# Nanobody variants against Ribonuclease 3

The target was Ribonuclease 3 from Alphaproteobacteria.

Target sequence: MTFSALTKAEIGKLEQLLNHRFGDHQLLLRALTHASAVPKGPSYERLEFVGDRVLGLVLAEFFYQSCQSDDEGALSTRLHAAARQPTLAQVAQQLDIAPLVRVQTGIKAATNDSVMSDVMESLLAALYLDGGLEKVQQFVVAHWPLHIGAISQTEKDAKSRLQELAMKRGLALPRYRLISRSGADHEPVMVYGVEVEGFTEQQATGTSRKQAQQMAAAQLIDVMTVTGAGTSYDSARERNGSE

Starting nanobody, numbered sequentially along the chain: QVQLVESGGGSVQAGGSLRLSCAASGNLSGVLIFGWFRQAPGKEREGVAALVTVFSITYYADSVKGRFTVSLDNAKNTVYLQMNSLKPEDTALYYCAASKSLYGRLPLDPDLYGYWGQGTQVTVSA

Backbone model:
């Protein structure tokens, strides 16, 4: 039973977005149908169940292969970030899926992250069932913000990252100092410096001690990763490619 | 540091074939995509083909689809570009490139890539 059948234009848009010519357009329509549109008919929930697992498989394999030094806990953290509702909703919004979703008259799918997330999963399921796992792999690589695992790494504050970098290279711990404090009491302007042995001190401005120190640490991390002094086992060698 | 060294360029008559090789060395941990680019005299560098190392997903410019094939030999850390049915318009300096990121840029956009080879010349005679 098909209510609000997909138009040729809608099918064309979906096939372009999913990079797949569907054999079963009813499956595609079901993936886009919220329960509010079909109170006693088939909607996307069973597809969402499948899509959640297919996405998880694709992301797990992706991180397993791309993050070979991560332990299982780190891999799980990356997977969770990439598969959570905000990420799915973001992908669905970037692809402009909302106008295609079948909902009860008066409901705005585009303003409901839960519906957008569910539809994204059900579309992945439809793609998997009609086109196979390789199609889902291609879609995820093309459209997912694959920096989600890196976001988990970057959520660690710059002070912590700098300390870890110094320790990894066998250097003394970073040292912070207040350079200046100015401005109104309720809007202070603070300048902090940070130094690590062998590198030029970096200074940064912030509206608090924590902000200024974080900014200075981030700058020193950049310097330590670019200048070469103490950055690698072979930092004393000059020639690129001599290794 | 990622070092990329191309080889296999040369001269060939239209309709012929060449296989380019790109030997990758150095710290390859985290390399997610390899790309082949080309630059003809007086033109901007353009993407030709790319291969994502995870799942071995490939991308091709429309001008080369069906004629060119990109592949990766993980054991040798070598990326290949098999170029068949070559045309004079394929004449260019060909570059191998690599990136440790897939986000924010299309696979055939040179700005995605942080590591580049020196290039190998391909010349196709009419």
């Amino acid at each position: 039973m098909t209510f609000s059948a997909l138009t040729k234009a809608e099918i064309g848009k979906l096939e372009q977005l999913l990079n797949h010519r569907f054999g079963d357009h009813q499956l595609l329509l079901r993936a886009l149908t919220h329960a509010s549109a079909v109170p006693k008919g088939p909607s996307y929930e069973r597809l969402e169940f499948v899509g959640d697992r297919v996405l998880g498989l694709v992301l797990a394999e992706f991180f397993y292969q791309s993050c070979q030094s991560d332990d299982e806990g780190a891999l799980s953290t990356r997977l969770h970030a990439a598969a959570r509702q905000p990420t799915l909703a973001q992908v669905a919004q970037q692809l402009d899926i909302a106008p295609l979703v079948r909902v009860q008259t008066g409901i705005k799918a585009a303003t409901n992250d839960s519906v957008m997330s569910d539809v994204m999963e059900s579309l992945l399921a439809a793609l998997y069932l009609d086109g196979g796992l390789e199609k889902v792999q291609q879609f995820v690589v093309a459209h997912w913000p694959l920096h989600i695992g890196a976001i988990s790494q970057t959520e660690k504050d710059a002070k912590s990252r700098l300390q870890e970098l110094a320790m990894k290279r066998g250097l003394a711990l970073p040292r912070y100092r207040l350079i200046s404090r100015s401005g109104a009491d309720h809007e202070p302007v603070m300048v902090y410096g940070v130094e690590v042995e062998g590198f030029t001190e970096q200074q940064a401005t912030g509206t608090s001690r924590k902000q200024a120190q974080q900014m200075a640490a981030a700058q020193l991390i950049d310097v330590m990763t670019v200048t070469g002094a103490g950055t690698s086992y072979d930092s004393a060698r000059e020639r690129n490619g001599s290794e | 540091q990622v070092q990329l060294v191309e080889s296999g360029g040369g001269s060939v008559q239209a309709g012929g074939s060449l296989r380019l090789s790109c030997a990758a060395s150095g710290n390859l941990s985290g390399v997610l995509i390899f790309g082949w680019f080309r630059q003809a005299p007086g033109k901007e560098r353009e993407g030709v083909a790319a291969l994502v190392t995870v799942f071995s997903i490939t991308y091709y410019a429309d001008s080369v689809k069906g004629r060119f094939t990109v592949s990766l030999d993980n054991a040798k850390n070598t990326v290949y570009l098999q170029m068949n049915s070559l045309k004079p318009e394929d004449t260019a300096l060909y570059y191998c490139a690599a990136s440790k990121s897939l986000y924010g840029r299309l696979p055939l956009d040179p700005d995605l890539y942080g590591y580049w080879g020196q290039g190998t010349q391909v010349t196709v005679s009419a």

All structures and binding effects described here were computed, not measured.

## The CDR2 contacts and CDR3

Round 1 changed the binder's Phe55 to Ile and Tyr59 to His, both in CDR2. Phe55 had rested against target Val58, Glu61, Phe62, Gln137 and Val141, while Tyr59 had grazed target Val141 and Ala142. Predicted binding moved sharply downward from the starting design. No reliable complex emerged. Branched Ile may have fitted the broad Phe55 site poorly, although His59 could also have been responsible.

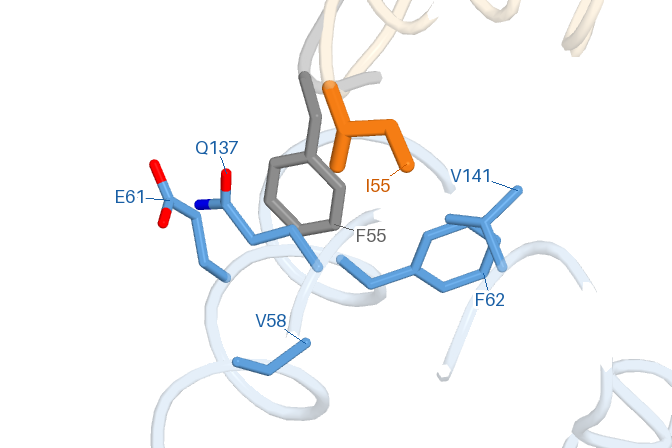
Phe55 to Ile, with the old side chain gray, the new one orange, and target Val58, Glu61, Phe62, Gln137 and Val141 blue. Only one of the repeated predictions is pictured each time, with dashes for its possible hydrogen bonds; the text follows the consensus of the predictions, so the two can differ.

Round 2 changed Phe55 to Gly and, in CDR3, Tyr103 to Leu. Tyr103 had lain against target Pro145 and His147. The modelled hold on the target was far looser. The binder could not be placed with confidence, plausibly because Gly left no side chain to cover the target surface around Phe62.

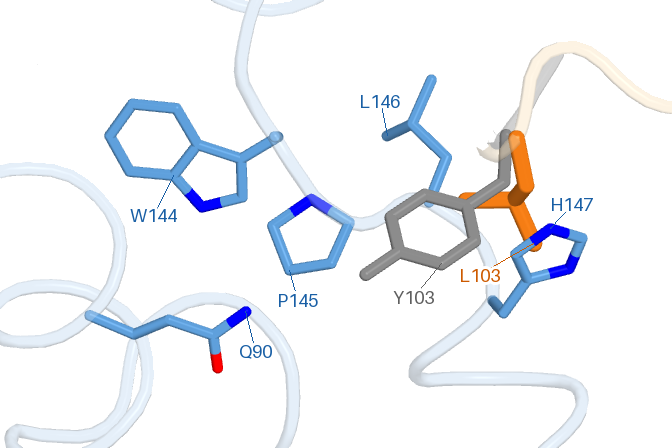
Tyr103 to Leu, near target Trp144, Pro145, Leu146 and His147.

Round 3 changed Thr53 to Lys in CDR2 and Gly114 to Ala in CDR3, where neither residue had consistently touched the target. The substitutions were about neutral for predicted affinity and were not kept. The binder moved and its Tyr103 gained a hydrogen bond to target Gln94, but both new residues lacked steady contacts, which may explain the tolerance.

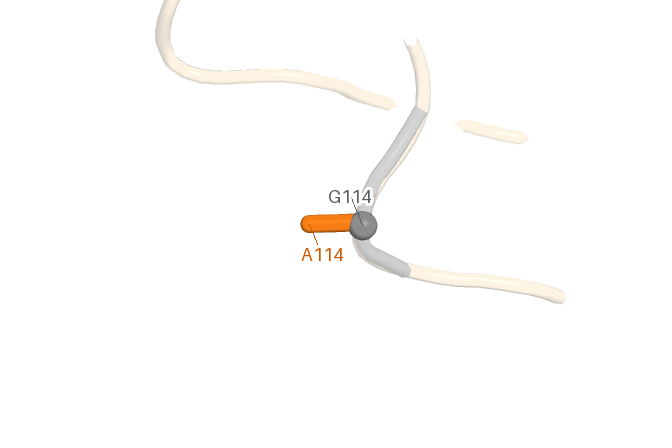
Gly114 to Ala, with no target residue near enough to be drawn.

Round 4 changed Thr53 to His and Ile57 to Ala in CDR2. Only Ile57 had engaged the target, at Gln137, Gln138 and Val141. Put simply, this binder was predicted to stick far less tightly. It had no dependable binding position. Since position 53 had tolerated Lys, the loss of nonpolar bulk at 57 seemed the likelier cause.

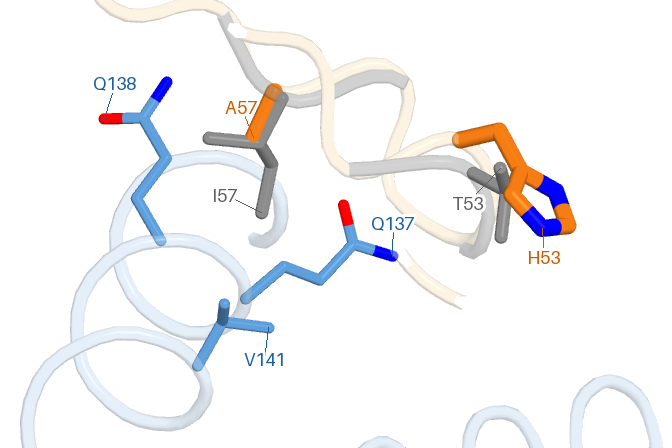
Ile57 to Ala and Thr53 to His, with target Gln137, Gln138 and Val141.

## CDR3 and the target loop around His147

Round 5 changed Ser101 to Glu and Leu112 to Gln in CDR3. Ser101 had brushed target His147, and Leu112 had no lasting contact. Predicted binding moved upward, and this variant replaced the start as the working design.

Glu101 hydrogen-bonded to target His147, while Gln112 stayed unengaged. In the repositioned binder, Leu102 formed a backbone hydrogen bond with target Leu146, and Tyr59 bonded to the target's Gln138 backbone and met its Ala142. Contacts from Phe55 to target Val58 and Tyr103 to target Pro145 receded. The added hydrogen bonds probably helped, though neither change was tested alone.

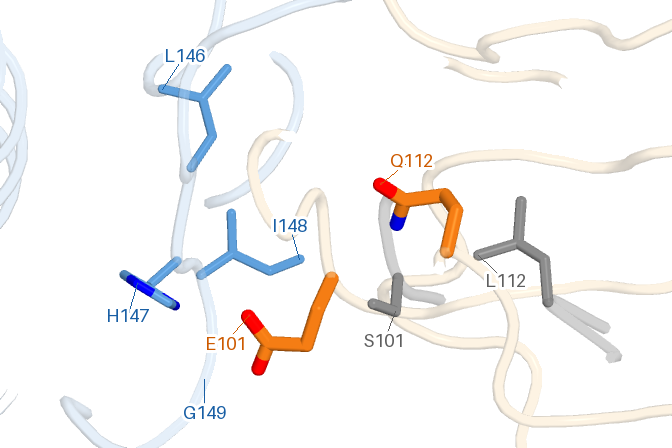
Ser101 to Glu and Leu112 to Gln, with target Leu146, His147, Ile148 and Gly149.

Round 6 changed Gly104 and Arg105 in CDR3 to Asp. Gly104 had shared a backbone hydrogen bond with target Trp144, and Arg105 had skimmed target Ala142. The computed hold was much looser, and no credible complex formed. A side chain at 104 may have disrupted the backbone pairing, or the adjacent negative charges may have been costly to bury.

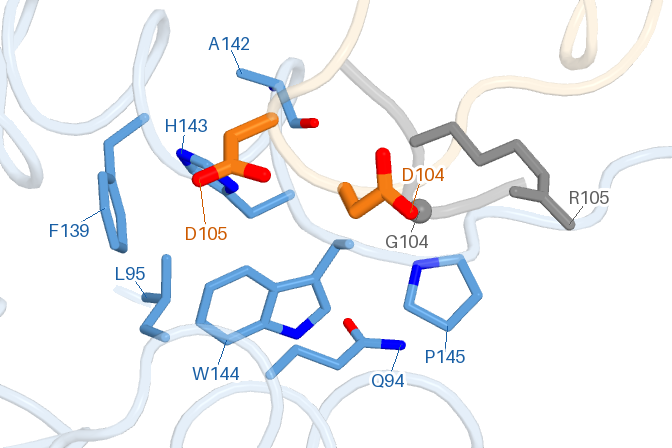
Gly104 to Asp and Arg105 to Asp, near target Ala142, His143, Trp144 and Pro145.

## The target helices around Phe62 and Val141

Round 7 changed Ile57 to Leu and Gly114 to Asp. Ile57 had covered target Gln137, Gln138 and Val141, while Gly114 had no regular partner. The substitutions enhanced predicted affinity, and both entered the working design. Leu57 touched the same residues and Asp114 made no steady contact, so the contacts did not explain the gain.

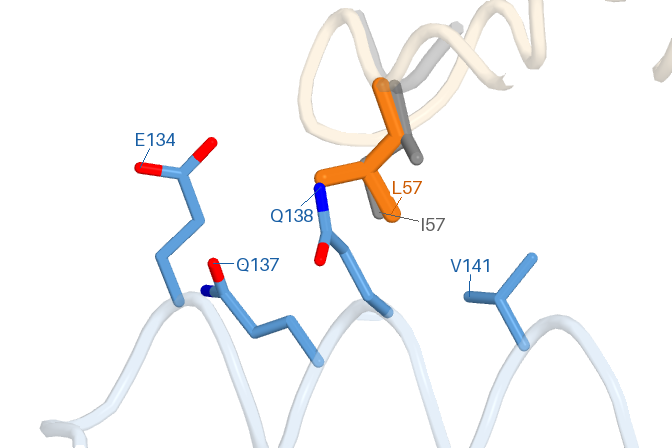
Ile57 to Leu, beside target Glu134, Gln137, Gln138 and Val141.

Round 8 changed Glu101 back to Ser and Pro107 to Lys in CDR3. Glu101 had bonded to target His147, and Pro107 had sat against target Ala142. This binder was expected to stick less tightly.

Ser101 also hydrogen-bonded to His147, Lys107 bonded to the backbone of target Val141, and binder Lys100 paired with the backbone of target Ile148. However, the binder shifted, separating Tyr59 from target Gln138 and Leu57 from target Gln137. The disturbance to CDR2 may have outweighed the new bonds.

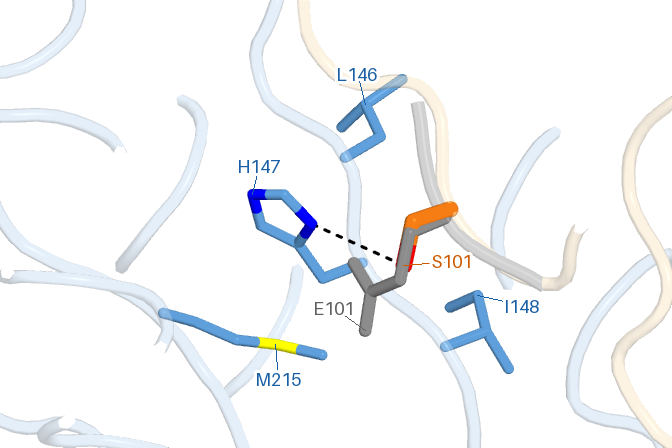
Glu101 to Ser, near target Leu146, His147 and Ile148.

Round 9 changed Phe55 to Tyr and Tyr59 to Phe. Phe55 had occupied the patch around target Phe62 and Val141, and Tyr59 had bonded to the target's Gln138 backbone. Predicted binding showed no clear movement, and the working design stood. Tyr55 hydrogen-bonded to the target's Val58 backbone and, through its own backbone, to target Gln65. Phe59 still touched Gln138 but lacked the bonding hydroxyl, so gains and losses may have cancelled.

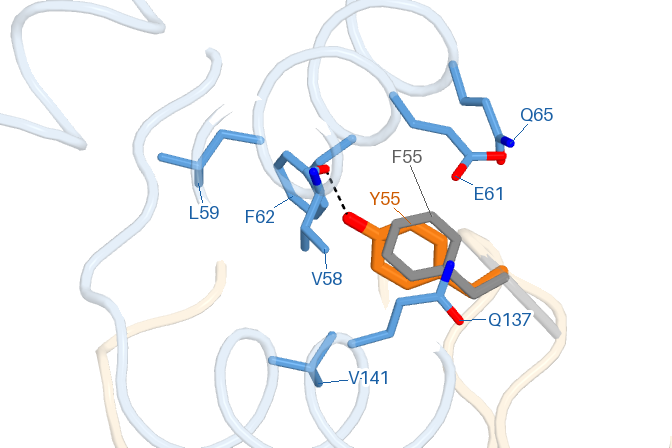
Phe55 to Tyr, among target Val58, Glu61, Phe62, Gln65 and Val141.

Round 10 changed Phe55, in that same patch, to Leu, and CDR2 Thr58, which had lightly touched target Gln138, to Lys. The modelled hold was about the same, and neither change was kept. With the binder displaced, Leu55 retained target Glu61 and Phe62, and the backbones of Leu55 and Lys58 bonded to target Gln65 and Gln138, respectively. An aromatic ring at 55 thus appeared dispensable in this setting.

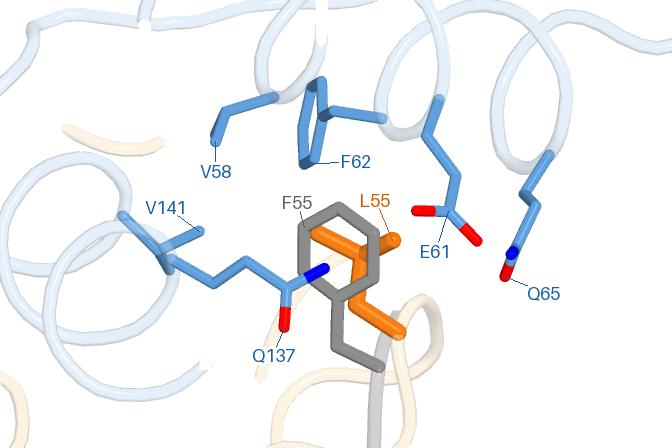
Phe55 to Leu, among target Glu61, Phe62, Gln65 and Val141.

Round 11 changed Leu106 to Gly and Asp109 to Ser in CDR3. Leu106 had leaned on target His143, while Asp109 had no stable contact. The substitutions raised predicted affinity and were carried into the working design.

Gly106 formed a backbone hydrogen bond with target Ala142, and Ser109 remained unengaged. Phe55 gained target Gln65 as Leu57 lost target Gln137. Small, flexible Gly may have let the backbones approach, although a contribution from Ser109 could not be excluded.

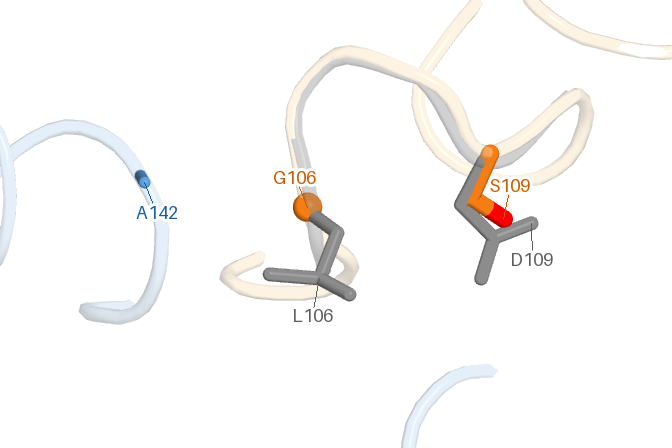
Leu106 to Gly and Asp109 to Ser, with target Ala142.

Round 12 changed Val54 to Arg and Phe55 to Gln in CDR2. Both had contacted target Phe62 and Gln65, with Phe55 also reaching target Glu61, Gln137 and Val141. In short, the binder was predicted to stick much less tightly.

Arg54 made only glancing contacts, while Gln55 kept Phe62 and hydrogen-bonded to target Gln65 and Ser66. The binder moved, breaking the Glu101 bond and pulling its CDR1 Leu32 off target Phe62 and Ile148. Polar side chains were probably poor replacements on this partly hydrophobic surface.

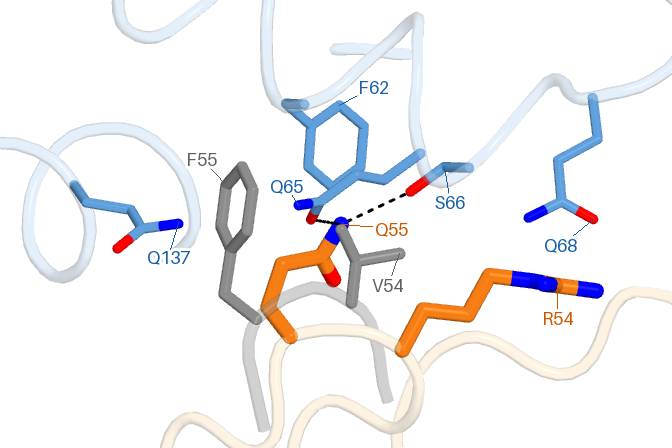
Phe55 to Gln and Val54 to Arg, near target Phe62, Gln65, Ser66 and Gln68.

## CDR3 side chains and CDR2 position 54

Round 13 changed Glu101 to Lys and Tyr103 to His. Glu101 had bonded to target His147, and Tyr103 had grazed target Trp144, Pro145 and Thr225. Predicted binding moved downward. Lys101 touched His147 without a hydrogen bond, His103 only brushed Pro145, and binder Thr58 lost its backbone bond to target Gln138. Unlike Glu or Ser, charged Lys cannot accept a hydrogen bond, which may have mattered.

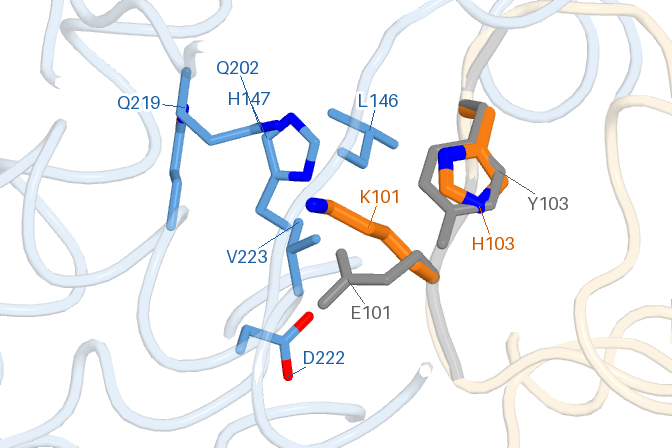
Glu101 to Lys and Tyr103 to His, with target residues including Leu146 and His147.

Round 14 changed Pro107, which had rested on target Ala142, to Ile, and the unengaged Asp114 to Phe. The computed hold was looser. Ile107 still met Ala142 and Phe114 found no steady partner, but the binder shifted and lost the backbone bonds made by its Thr58 and Gly106. Together with round 8, this suggested that rigid Pro helped position the loop.

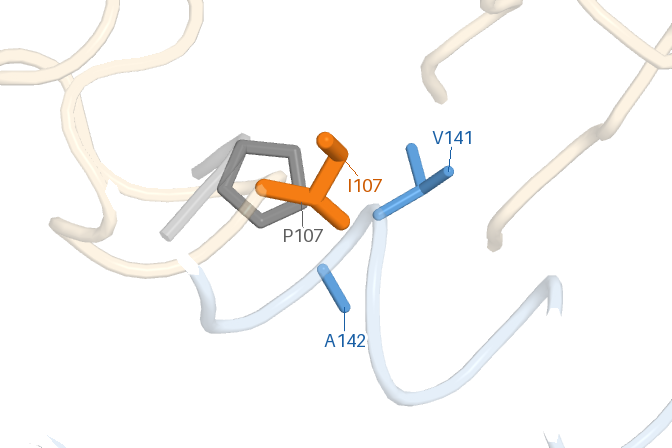
Pro107 to Ile, beside target Val141 and Ala142.

Round 15 changed Val54 to Ala and Tyr103 to Phe. Val54 had contacted target Phe62 and Gln65, while Tyr103 had lain loosely near target Trp144, Pro145 and Thr225. The substitutions reduced predicted affinity. Ala54 reached only Phe62, Phe103 no longer brushed Thr225, and the binder's Thr58 bond disappeared. Either the smaller side chain or the missing hydroxyl could have been the cause.

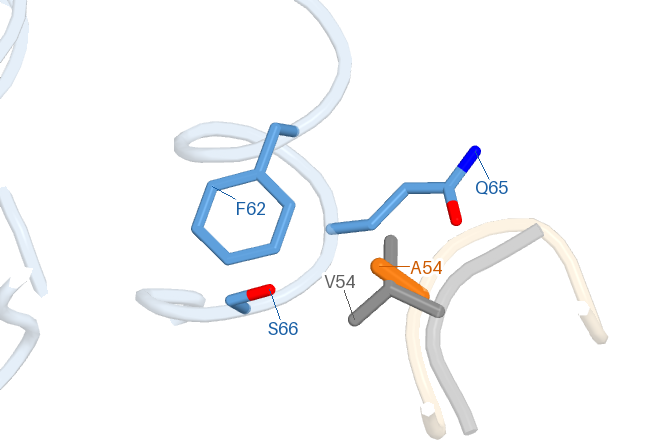
Val54 to Ala, beside target Phe62, Gln65 and Ser66.

Round 16 changed Leu102 to Tyr and the lightly engaged Tyr103 to Val. Leu102 had bridged target Phe62 and Leu146, pairing with the latter's backbone. This binder was expected to stick less tightly.

Tyr102 kept Leu146 but left Phe62, and its hydrogen bonds went to the backbones of target Val141 and Ile148. Val103 made only faint contacts. As the binder moved, its Leu32 also left Phe62 and Glu101 lost its bond, suggesting that the larger Tyr102 had dislodged the arrangement.

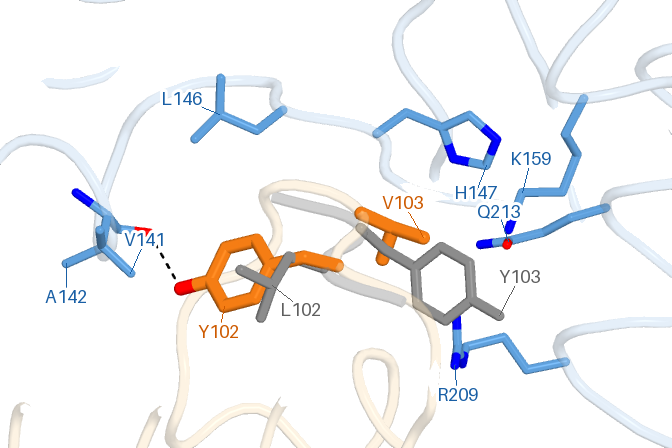
Leu102 to Tyr and Tyr103 to Val, near target Val141, Ala142, Leu146 and His147.

Round 17 changed Val54 to Tyr and Tyr103 to Lys. Val54 had sat against target Phe62 and Gln65, and Tyr103 had skimmed the target around Pro145. Predicted binding declined. Both new residues made only marginal contact, and the shifted binder lost the links from Leu32, Phe55 and Glu101 to target Phe62, Val141 and His147, respectively. Tyr may have been too large for position 54, though Lys103 could have contributed.

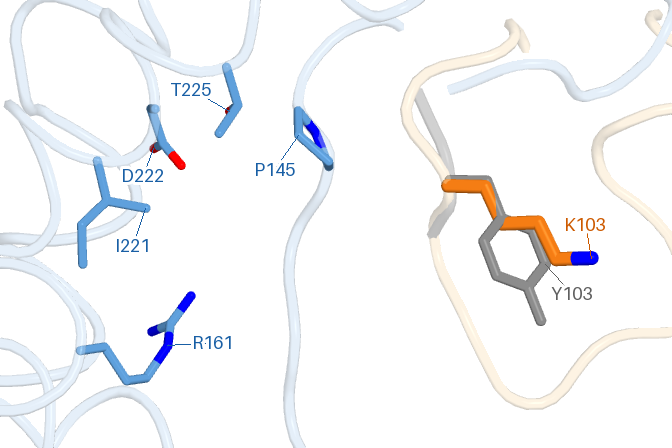
Tyr103 to Lys, near target Pro145, Asp222 and Thr225.

## The complete interface

The best design overall came from round 11 and was predicted to bind far better than the start, with a confidently modelled interface. It carried Ile57 to Leu, Ser101 to Glu, Leu106 to Gly, Asp109 to Ser, Leu112 to Gln and Gly114 to Asp.

Final sequence: QVQLVESGGGSVQAGGSLRLSCAASGNLSGVLIFGWFRQAPGKEREGVAALVTVFSLTYYADSVKGRFTVSLDNAKNTVYLQMNSLKPEDTALYYCAASKELYGRGPLSPDQYDYWGQGTQVTVSA

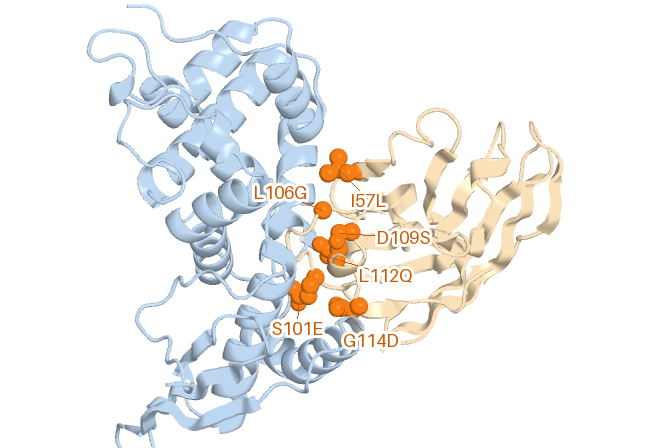
The final complex, with the target pale blue, the binder pale orange and side chains that differ from the start as orange spheres.

Because changes came in pairs, preferences at single positions remained inferences. The predictions favored nonpolar cover over target Phe62 and Val141, supplied by binder Leu32, Val52, Val54, Phe55, Leu57 and Leu102. Position 55 suited Phe, with Tyr or Leu tolerated, while 54, 57 and 102 suited medium-sized aliphatic side chains.

They also favored hydrogen bonds around that patch: binder Thr58 and Tyr59 to target Gln138, Glu101 to target His147, and the backbones of Leu102 and Gly106 to target Leu146 and Ala142. Keeping binder Tyr103, Gly104 and Pro107 was preferred, although the light contacts of Tyr103 did not explain why.

The predictions disfavored variants that shrank binder positions 54, 55 or 57 to Ala or Gly, put Ile or Gln at 55, enlarged 54 or 102, or placed Lys at 101 or Asp at 104 and 105. New hydrogen bonds did not rescue variants that gave up the established contacts around target Phe62 or Gln138.